User: What is the target, and where does the binder sit on it?

Target: MDEEGRVLSEERRAVVPGVPVISGLTEEELVSMRTSPGPKARAAVALIRALLRSGNALAAEISEIDMSRPEGPVLYTVDGVEVRLGAEDWDERLARLEGVLAQVATQDVSGVDLRFKDQVVLRRGPVR

Starting binder: MSKKEREELMELAIEMLDKQIKILKKIRKLADSDDEEEKEELKKLIREFQFVSKFLHFIMMILN

Co-folded model of the target and the binder:
Amino acid sequence: MDEEGRVLSEERRAVVPGVPVISGLTEEELVSMRTSPGPKARAAVALIRALLRSGNALAAEISEIDMSRPEGPVLYTVDGVEVRLGAEDWDERLARLEGVLAQVATQDVSGVDLRFKDQVVLRRGPVR
Amino acid sequence: MSKKEREELMELAIEMLDKQIKILKKIRKLADSDDEEEKEELKKLIREFQFVSKFLHFIMMILN
Repeated sequence: MDEEGRVLSEERRAVVPGVPVISGLTEEELVSMRTSPGPKARAAVALIRALLRSGNALAAEISEIDMSRPEGPVLYTVDGVEVRLGAEDWDERLARLEGVLAQVATQDVSGVDLRFKDQVVLRRGPVR
Repeated sequence: MSKKEREELMELAIEMLDKQIKILKKIRKLADSDDEEEKEELKKLIREFQFVSKFLHFIMMILN
């Protein structure tokens, strides 16, 4: 049992009824959203708008948006692929993601990193 | 939250409901299909509907 009490890894999330699609806000952030939405809540709304602009293909494939990461939002697909979106340029980055969805679906990809200019960095499944 | 921000969130919520109506109409058209390609499309539409529903819930939490 680690002194920090944290699980060292989380299993990939499946879509589960009643589980929020947007995670990573604290109880204080959630309570204050109505009166004074904080930066994570505002970012989540902006990301929702960007997802709506990018078309419905991504919506069918994304199961969760994690707002807790210091480098910016991380998306998870229904197949458990981790997508590191980062904190900016979401329209452009989501367009790059859409461009590789077929490749991600047919190759043993566990992660996609969109944070680097003009690149899509793919991480393959578990390395032995 | 400012009045302008609240109006923008309301407009977003309305847009999302409109999208759900359109998705549901497509689901209705494919509900009894025997075609494998259409069955797969139906699964994607249901996931899309559910995903939009969760976004709407999040927006309504802010508006509440």

Advisor: The target is a bacterial protein containing a C-terminal domain of the cell division protein FtsQ/DivIB. The site is largely hydrophobic, including Val21, Ile22, Met33, Val45, Ile48 and Leu52, with Arg42 and Arg49 adding positive charge. The 64-residue binder meets it with two helices. All structures and outcomes here come from computation, with no affinity measured.

User: Each variant builds on the reference, the best design so far. Does aspartate in place of the binder's Glu38 sacrifice binding strength?

Advisor: No, predicted strength is preserved. Neither side chain at this second-helix position keeps contact with the target, and the charge is unchanged. The starting design remains the reference.

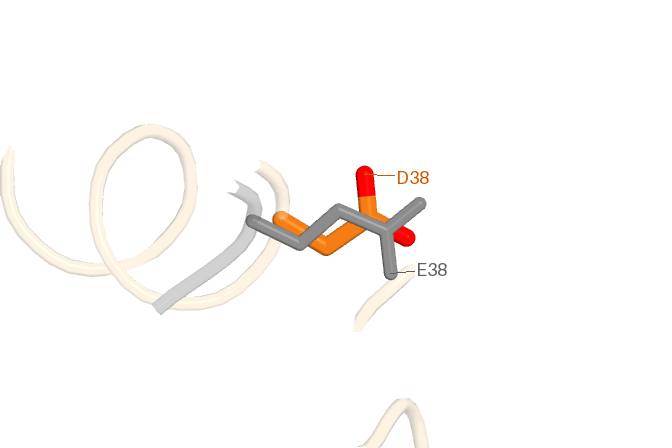
Aspartate in place of Glu38, with the old side chain gray and the new orange; target residues, blue in other close-ups, are too distant to draw. Here and below, any dashes link polar atoms that lie close in one sampled model; only those that persist from model to model count as bonds in the text.

User: How does binding shift, if at all, with arginine in place of Lys44, asparagine in place of Arg47 and methionine in place of Ile62?

Advisor: It shifts upward in the predictions, making this the reference. All three lie in the second helix. Position 44 still only grazes the target, and Asn47 gives up arginine's salt bridge to target Glu61 and hydrogen bond to the Ala60 backbone. Met62 keeps isoleucine's contact with target Met33 and also reaches Pro37 and Val45. That longer hydrophobic reach may help, but no mutation is isolated.

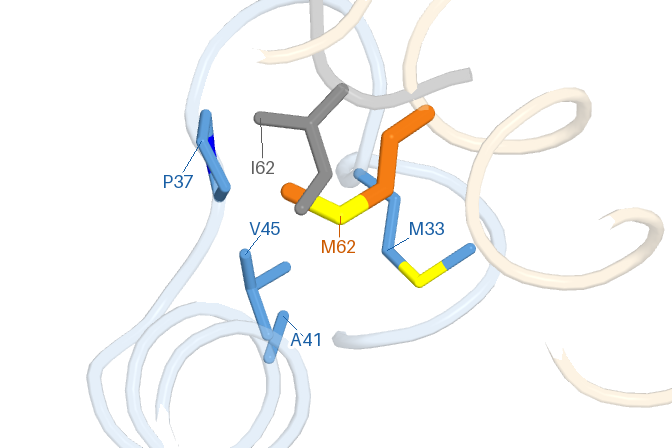
Methionine in place of Ile62, with target Met33, Pro37, Ala41 and Val45.

User: Is tyrosine in place of Glu5 a neutral change?

Advisor: Yes, about neutral as modelled, so the reference stays. In the first helix, Glu5 forms a salt bridge with target Arg42. Tyrosine instead rests against Arg42 and Pro37, while binder Phe58 loses target Ala41. The ring's contacts may offset the lost charge pair.

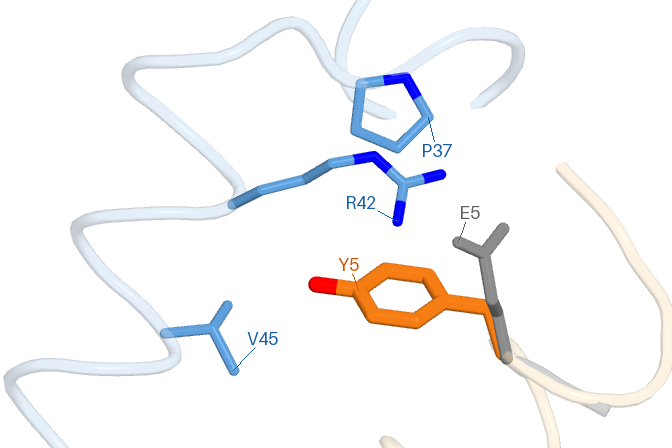
Tyrosine in place of Glu5, with target Pro37, Arg42 and Val45.

User: Do leucine in place of Met1, tyrosine in place of Phe58 and alanine in place of Asn64 make the binder less effective?

Advisor: Yes, it is predicted to be far less effective, with no reliable placement on the target. In the reference, the terminal Met1 and Asn64 hydrogen-bond to target Thr35 and Arg34, while Phe58 nestles among Ile22, Leu25, Met33, Ala41 and Ala44. A hydroxyl may suit that greasy pocket poorly, though the other mutations could contribute.

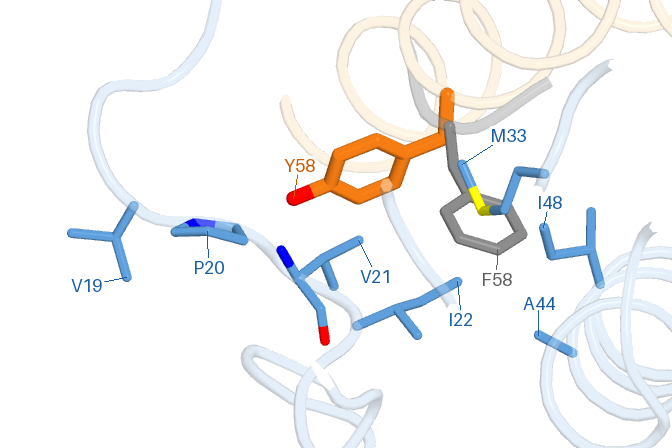
Tyrosine in place of Phe58, overlaid on the reference pose, with target residues including Ile22, Met33 and Ala44.

User: Is strength sacrificed with glutamine in place of Glu5, methionine in place of Phe55 and glycine in place of Ile59?

Advisor: Yes, the predicted loss is large, and the binder's position becomes uncertain. Glutamine removes the charge facing target Arg42. Methionine replaces a ring touching target Val21, Ile22, Ile48, Leu51 and Ile65. Glycine removes the side chain against Val45 and may loosen the second helix. Their effects cannot be separated.

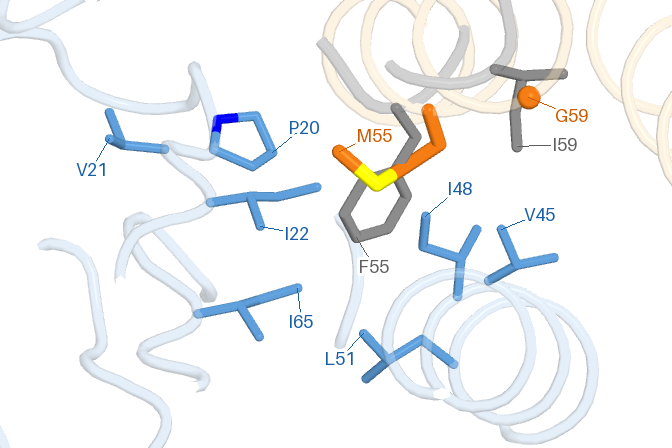
Methionine in place of Phe55 and glycine in place of Ile59, with target residues including Val21, Val45 and Ile48.

User: Which way does binding move with arginine in place of Glu5, phenylalanine in place of Leu9 and serine in place of Met62?

Advisor: Sharply downward in the modelling, which finds no dependable arrangement. Arginine could repel target Arg42, phenylalanine could crowd Val45 where leucine fits, and serine is too small and polar to copy methionine's contacts. Any of these may matter.

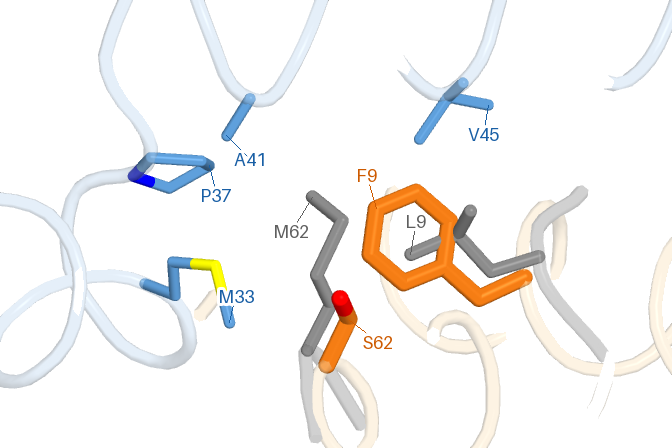
Serine in place of Met62 and phenylalanine in place of Leu9, overlaid on the reference pose, with target Met33, Pro37, Ala41 and Val45.

User: Is proline in place of Glu5 neutral for binding?

Advisor: No, it is predicted to be highly detrimental. Proline touches target Thr35 and Pro37 instead of pairing with Arg42, and the binder shifts. Its Met1 loses Thr35 and Pro37, and its Leu9 loses Val45, despite a new salt bridge from its Glu15 to target Arg49. Since tyrosine is tolerated here, proline's backbone constraint is a likelier cause than lost charge alone.

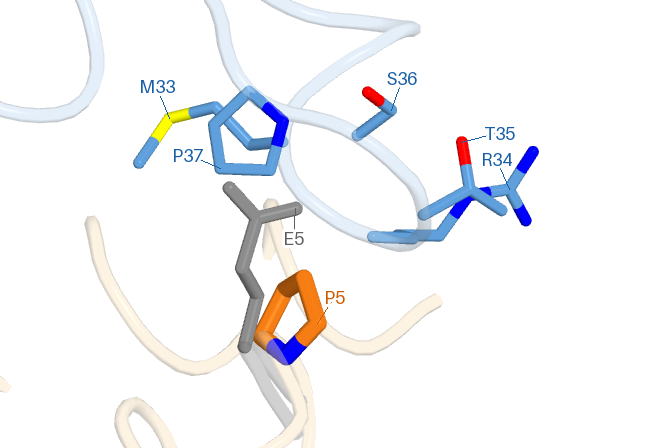
Proline in place of Glu5, with the old binder overlaid on the new pose, near target Arg34, Thr35 and Pro37.

User: Does methionine in place of Leu12 render the binder less effective?

Advisor: Yes, less effective by prediction. This first-helix position keeps target Arg49 and adds Val45, and binder Asn47 gains a hydrogen bond to the target's Ala60 backbone. However, binder Phe55 loses target Val21, Leu51 and Ile65. Methionine may alter how the helices sit, although the contacts leave the cause unclear.

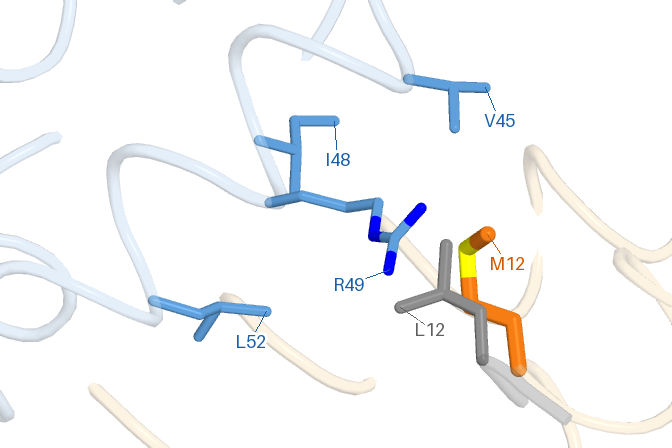
Methionine in place of Leu12, with target Val45, Ile48, Arg49 and Leu52.

User: Do leucine in place of Lys26, glycine in place of Ile46 and lysine in place of Ile59 cost binding strength?

Advisor: Yes, the computed cost is large, and no trustworthy complex emerges. Lys26 only brushes target Asn56, and Ile46 has no lasting target contact, though glycine could destabilize its helix. Lys59 would put a charge against hydrophobic target Val45. Both variants replacing Ile59 fare badly, but each carries other mutations.

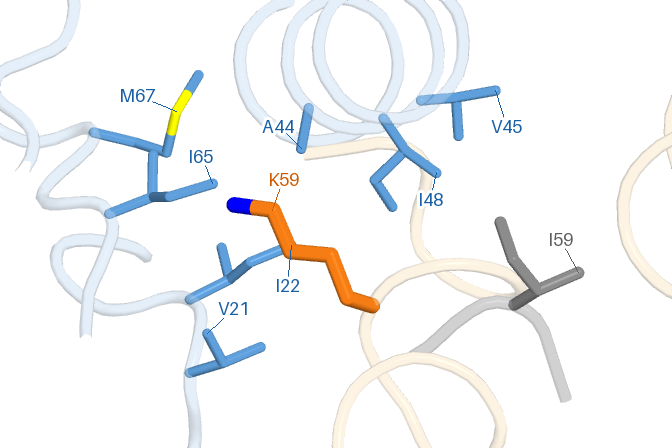
Lysine in place of Ile59, overlaid on the reference pose, with target residues including Ala44, Val45 and Ile48.

User: Could you tell me how binding shifts with alanine in place of Phe55?

Advisor: Predicted binding shifts far upward, and this becomes the reference. Of the ring's broad hydrophobic contacts, alanine retains only target Ile48. Meanwhile binder Phe51 gains target Leu51, and binder Asn47 gains Ala60. The ring may have been crowding the interface, so that removing it lets the second helix settle. More contacts need not mean a better fit.

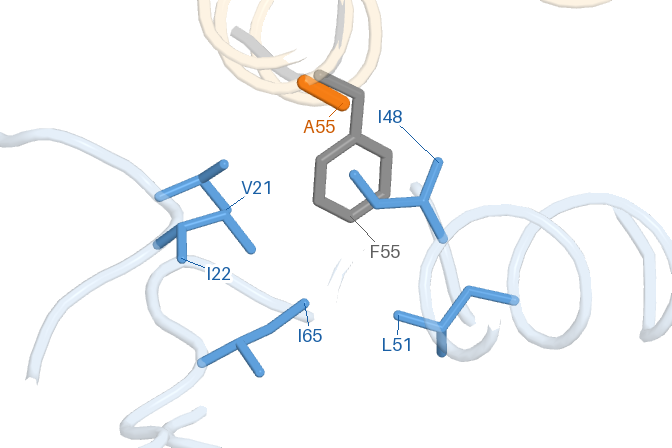
Alanine in place of Phe55, with target Val21, Ile22, Ile48, Leu51 and Ile65.

User: Are isoleucine in place of Met1, threonine in place of Lys26 and glutamate in place of Asn47 neutral together?

Advisor: No, they are detrimental as modelled. Ile1 keeps target Pro37, but its backbone hydrogen bond moves from Thr35 to Arg34. Thr26 loses a faint contact with target Asn56. Glu47 still meets Ala60, perhaps bringing negative charge too near target Glu61. None can be singled out.

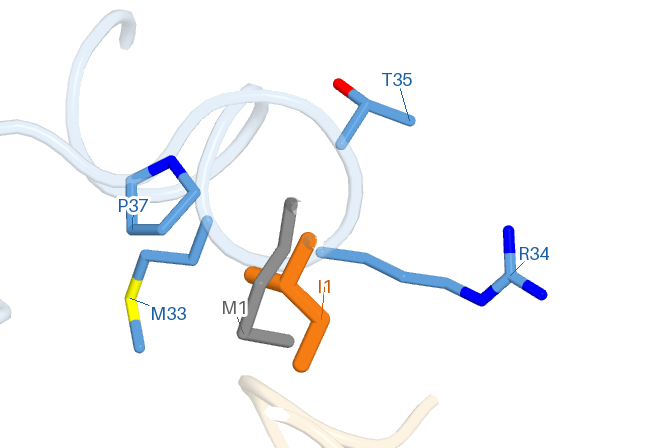
Isoleucine in place of Met1, with target Met33, Arg34, Thr35 and Pro37.

User: Is the binder less effective with glutamate in place of Met10, glutamine in place of Ile14 and methionine in place of Lys19?

Advisor: No, it is predicted to be more effective, and all three first-helix mutations enter the reference. Positions 10 and 14 become polar and still have no stable target contact. Met19, like lysine, lies against target Leu52, and an uncharged chain plausibly suits leucine better. The gain belongs to the group.

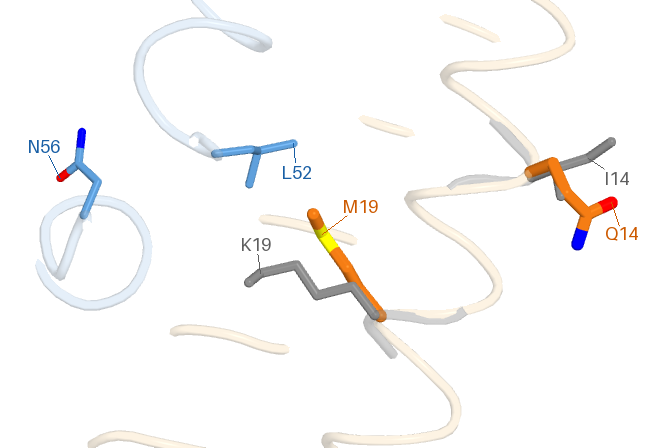
Methionine in place of Lys19 and glutamine in place of Ile14, with target Leu52 and Asn56.

User: Do arginine in place of Asn47, arginine in place of Lys54 and asparagine in place of Ala55 sacrifice strength?

Advisor: Yes, a great deal of predicted strength. Arg47 restores the bonds to target Glu61 and the Ala60 backbone, and reaches Val78. But Arg54, while still touching target Val21, loses lysine's hydrogen bond to the Val19 backbone, and Asn55 puts a polar amide against Ile48. Those changes may outweigh the restored salt bridge.

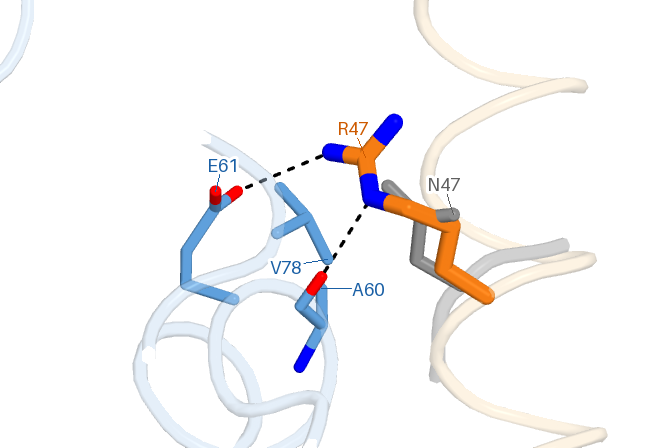
Arginine in place of Asn47, with target Ala60, Glu61 and Val78.

User: How does binding shift with serine in place of Asn64?

Advisor: It hardly shifts in the predictions, and the reference stays. The binder's last residue trades a hydrogen bond with target Arg34 for a glancing contact, suggesting that this bond contributes little.

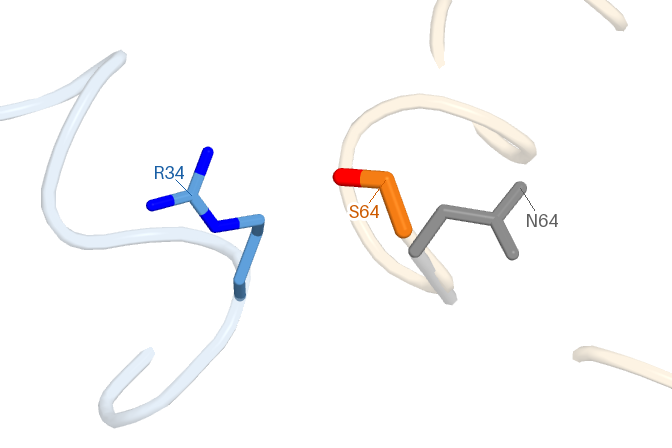
Serine in place of Asn64, with target Arg34.

User: Is tryptophan in place of Glu5 a neutral change?

Advisor: No, it is computed to be detrimental. Tryptophan gives up the salt bridge and spreads across target Pro37, Arg42 and Val45. Binder Met1 and Met62 lose Pro37, and binder Phe58 loses target Ala41. Bulkier than tyrosine, it may push its neighbors away from the target.

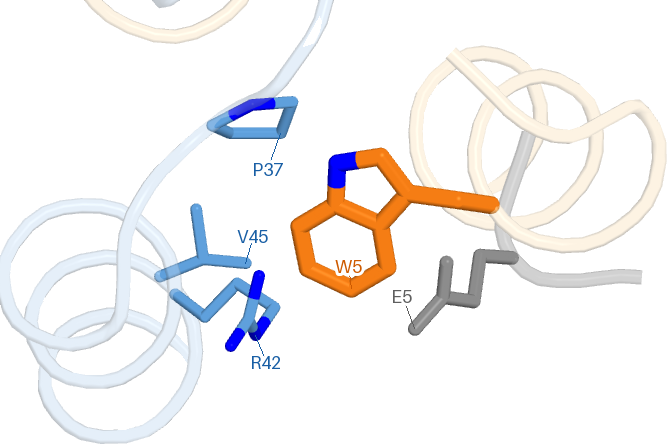
Tryptophan in place of Glu5, with target Pro37, Arg42 and Val45.

User: Does leucine in place of Phe51 render the binder less effective?

Advisor: Yes, far less effective in the modelling. The second-helix ring spans target Val21, Leu51, Leu52, Ala59, Ile62 and Ile65, whereas leucine meets only Ile48. The binder moves, gaining some contacts but losing those of its Leu9, Met16 and Lys54 with target Val45, Leu52 and Val19, respectively. This pocket appears to need the larger aromatic side chain.

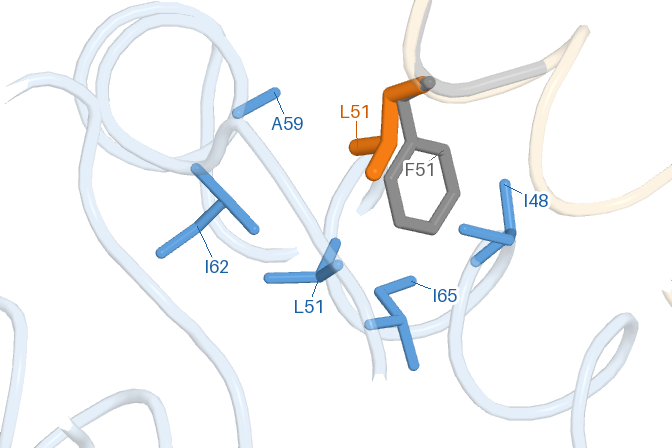
Leucine in place of Phe51, with the old binder overlaid on the new pose, near target Ile48, Leu51, Ala59, Ile62 and Ile65.

User: Does proline in place of Glu48 sacrifice binding strength?

Advisor: Yes, the predicted sacrifice is large. Both side chains touch target Ala60, but binder Phe51 loses target Leu52 and Ile62, and binder Ile59 loses Val45. Binder Met62 does gain Ala41. Proline cannot donate a backbone hydrogen bond and probably distorts the second helix.

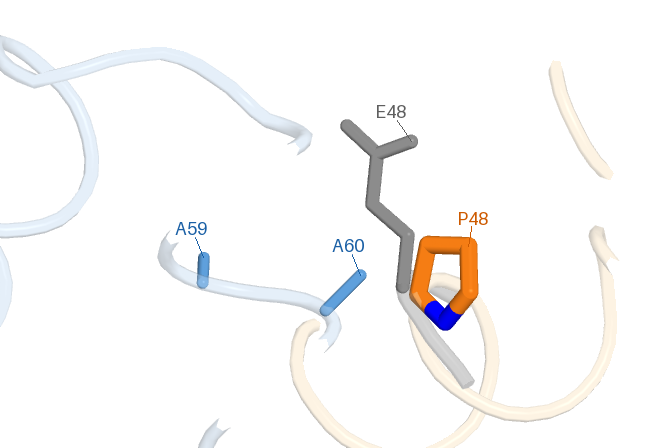
Proline in place of Glu48, with target Ala59 and Ala60.

User: How does binding shift with isoleucine in place of Glu5, arginine in place of Leu9 and histidine in place of Glu48?

Advisor: Far downward, by prediction. Ile5 loses the salt bridge and keeps no consistent contact. Arg9 only skims target Val45 and Arg42, whose charge may repel it. His48 keeps target Ala60 and adds Asn56. A weakened first-helix grip is plausible, but not isolated.

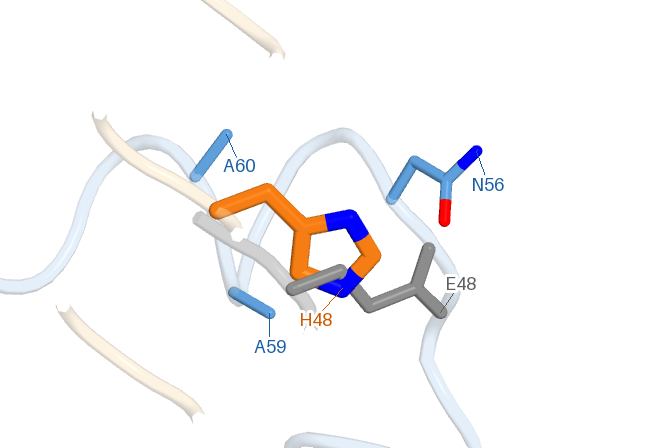
Histidine in place of Glu48, with target Asn56, Ala59 and Ala60.

User: Which design is best overall?

Advisor: The one carrying Glu10, Gln14, Met19, Arg44, Asn47, Ala55 and Met62. It is predicted to bind far better than the start, with a confidently modelled interface.

Final binder: MSKKEREELEELAQEMLDMQIKILKKIRKLADSDDEEEKEELKRLINEFQFVSKALHFIMMMLN

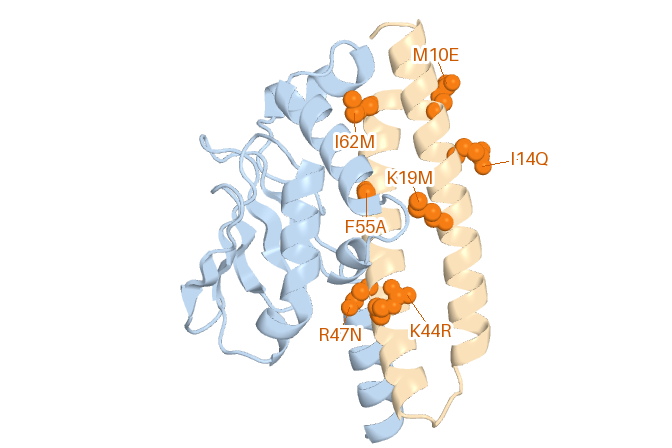
The final complex, with the target pale blue, the binder pale orange and side chains differing from the start as orange spheres.

User: What does this target want from a binder?

Advisor: The predictions favor a hydrophobic face with carefully matched sizes. The clearest evidence supports an aromatic ring at binder position 51, filling the pocket around target Leu51 and Ile62, and a small alanine at 55 against Ile48. Leucine is preferred to methionine at 12, and position 5 takes glutamate or tyrosine beside target Arg42.

With less certainty, because their mutations come in groups, the predictions favor binder Phe58 and Met62 near target Met33, Leu9 and Ile59 against Val45, Met19 against Leu52, and Lys54 bonding to the Val19 backbone.

They disfavor proline at binder positions 5 and 48, tryptophan at 5, phenylalanine at 55 and leucine at 51. Charged or polar groups facing target Val45 and Ile48 also look risky.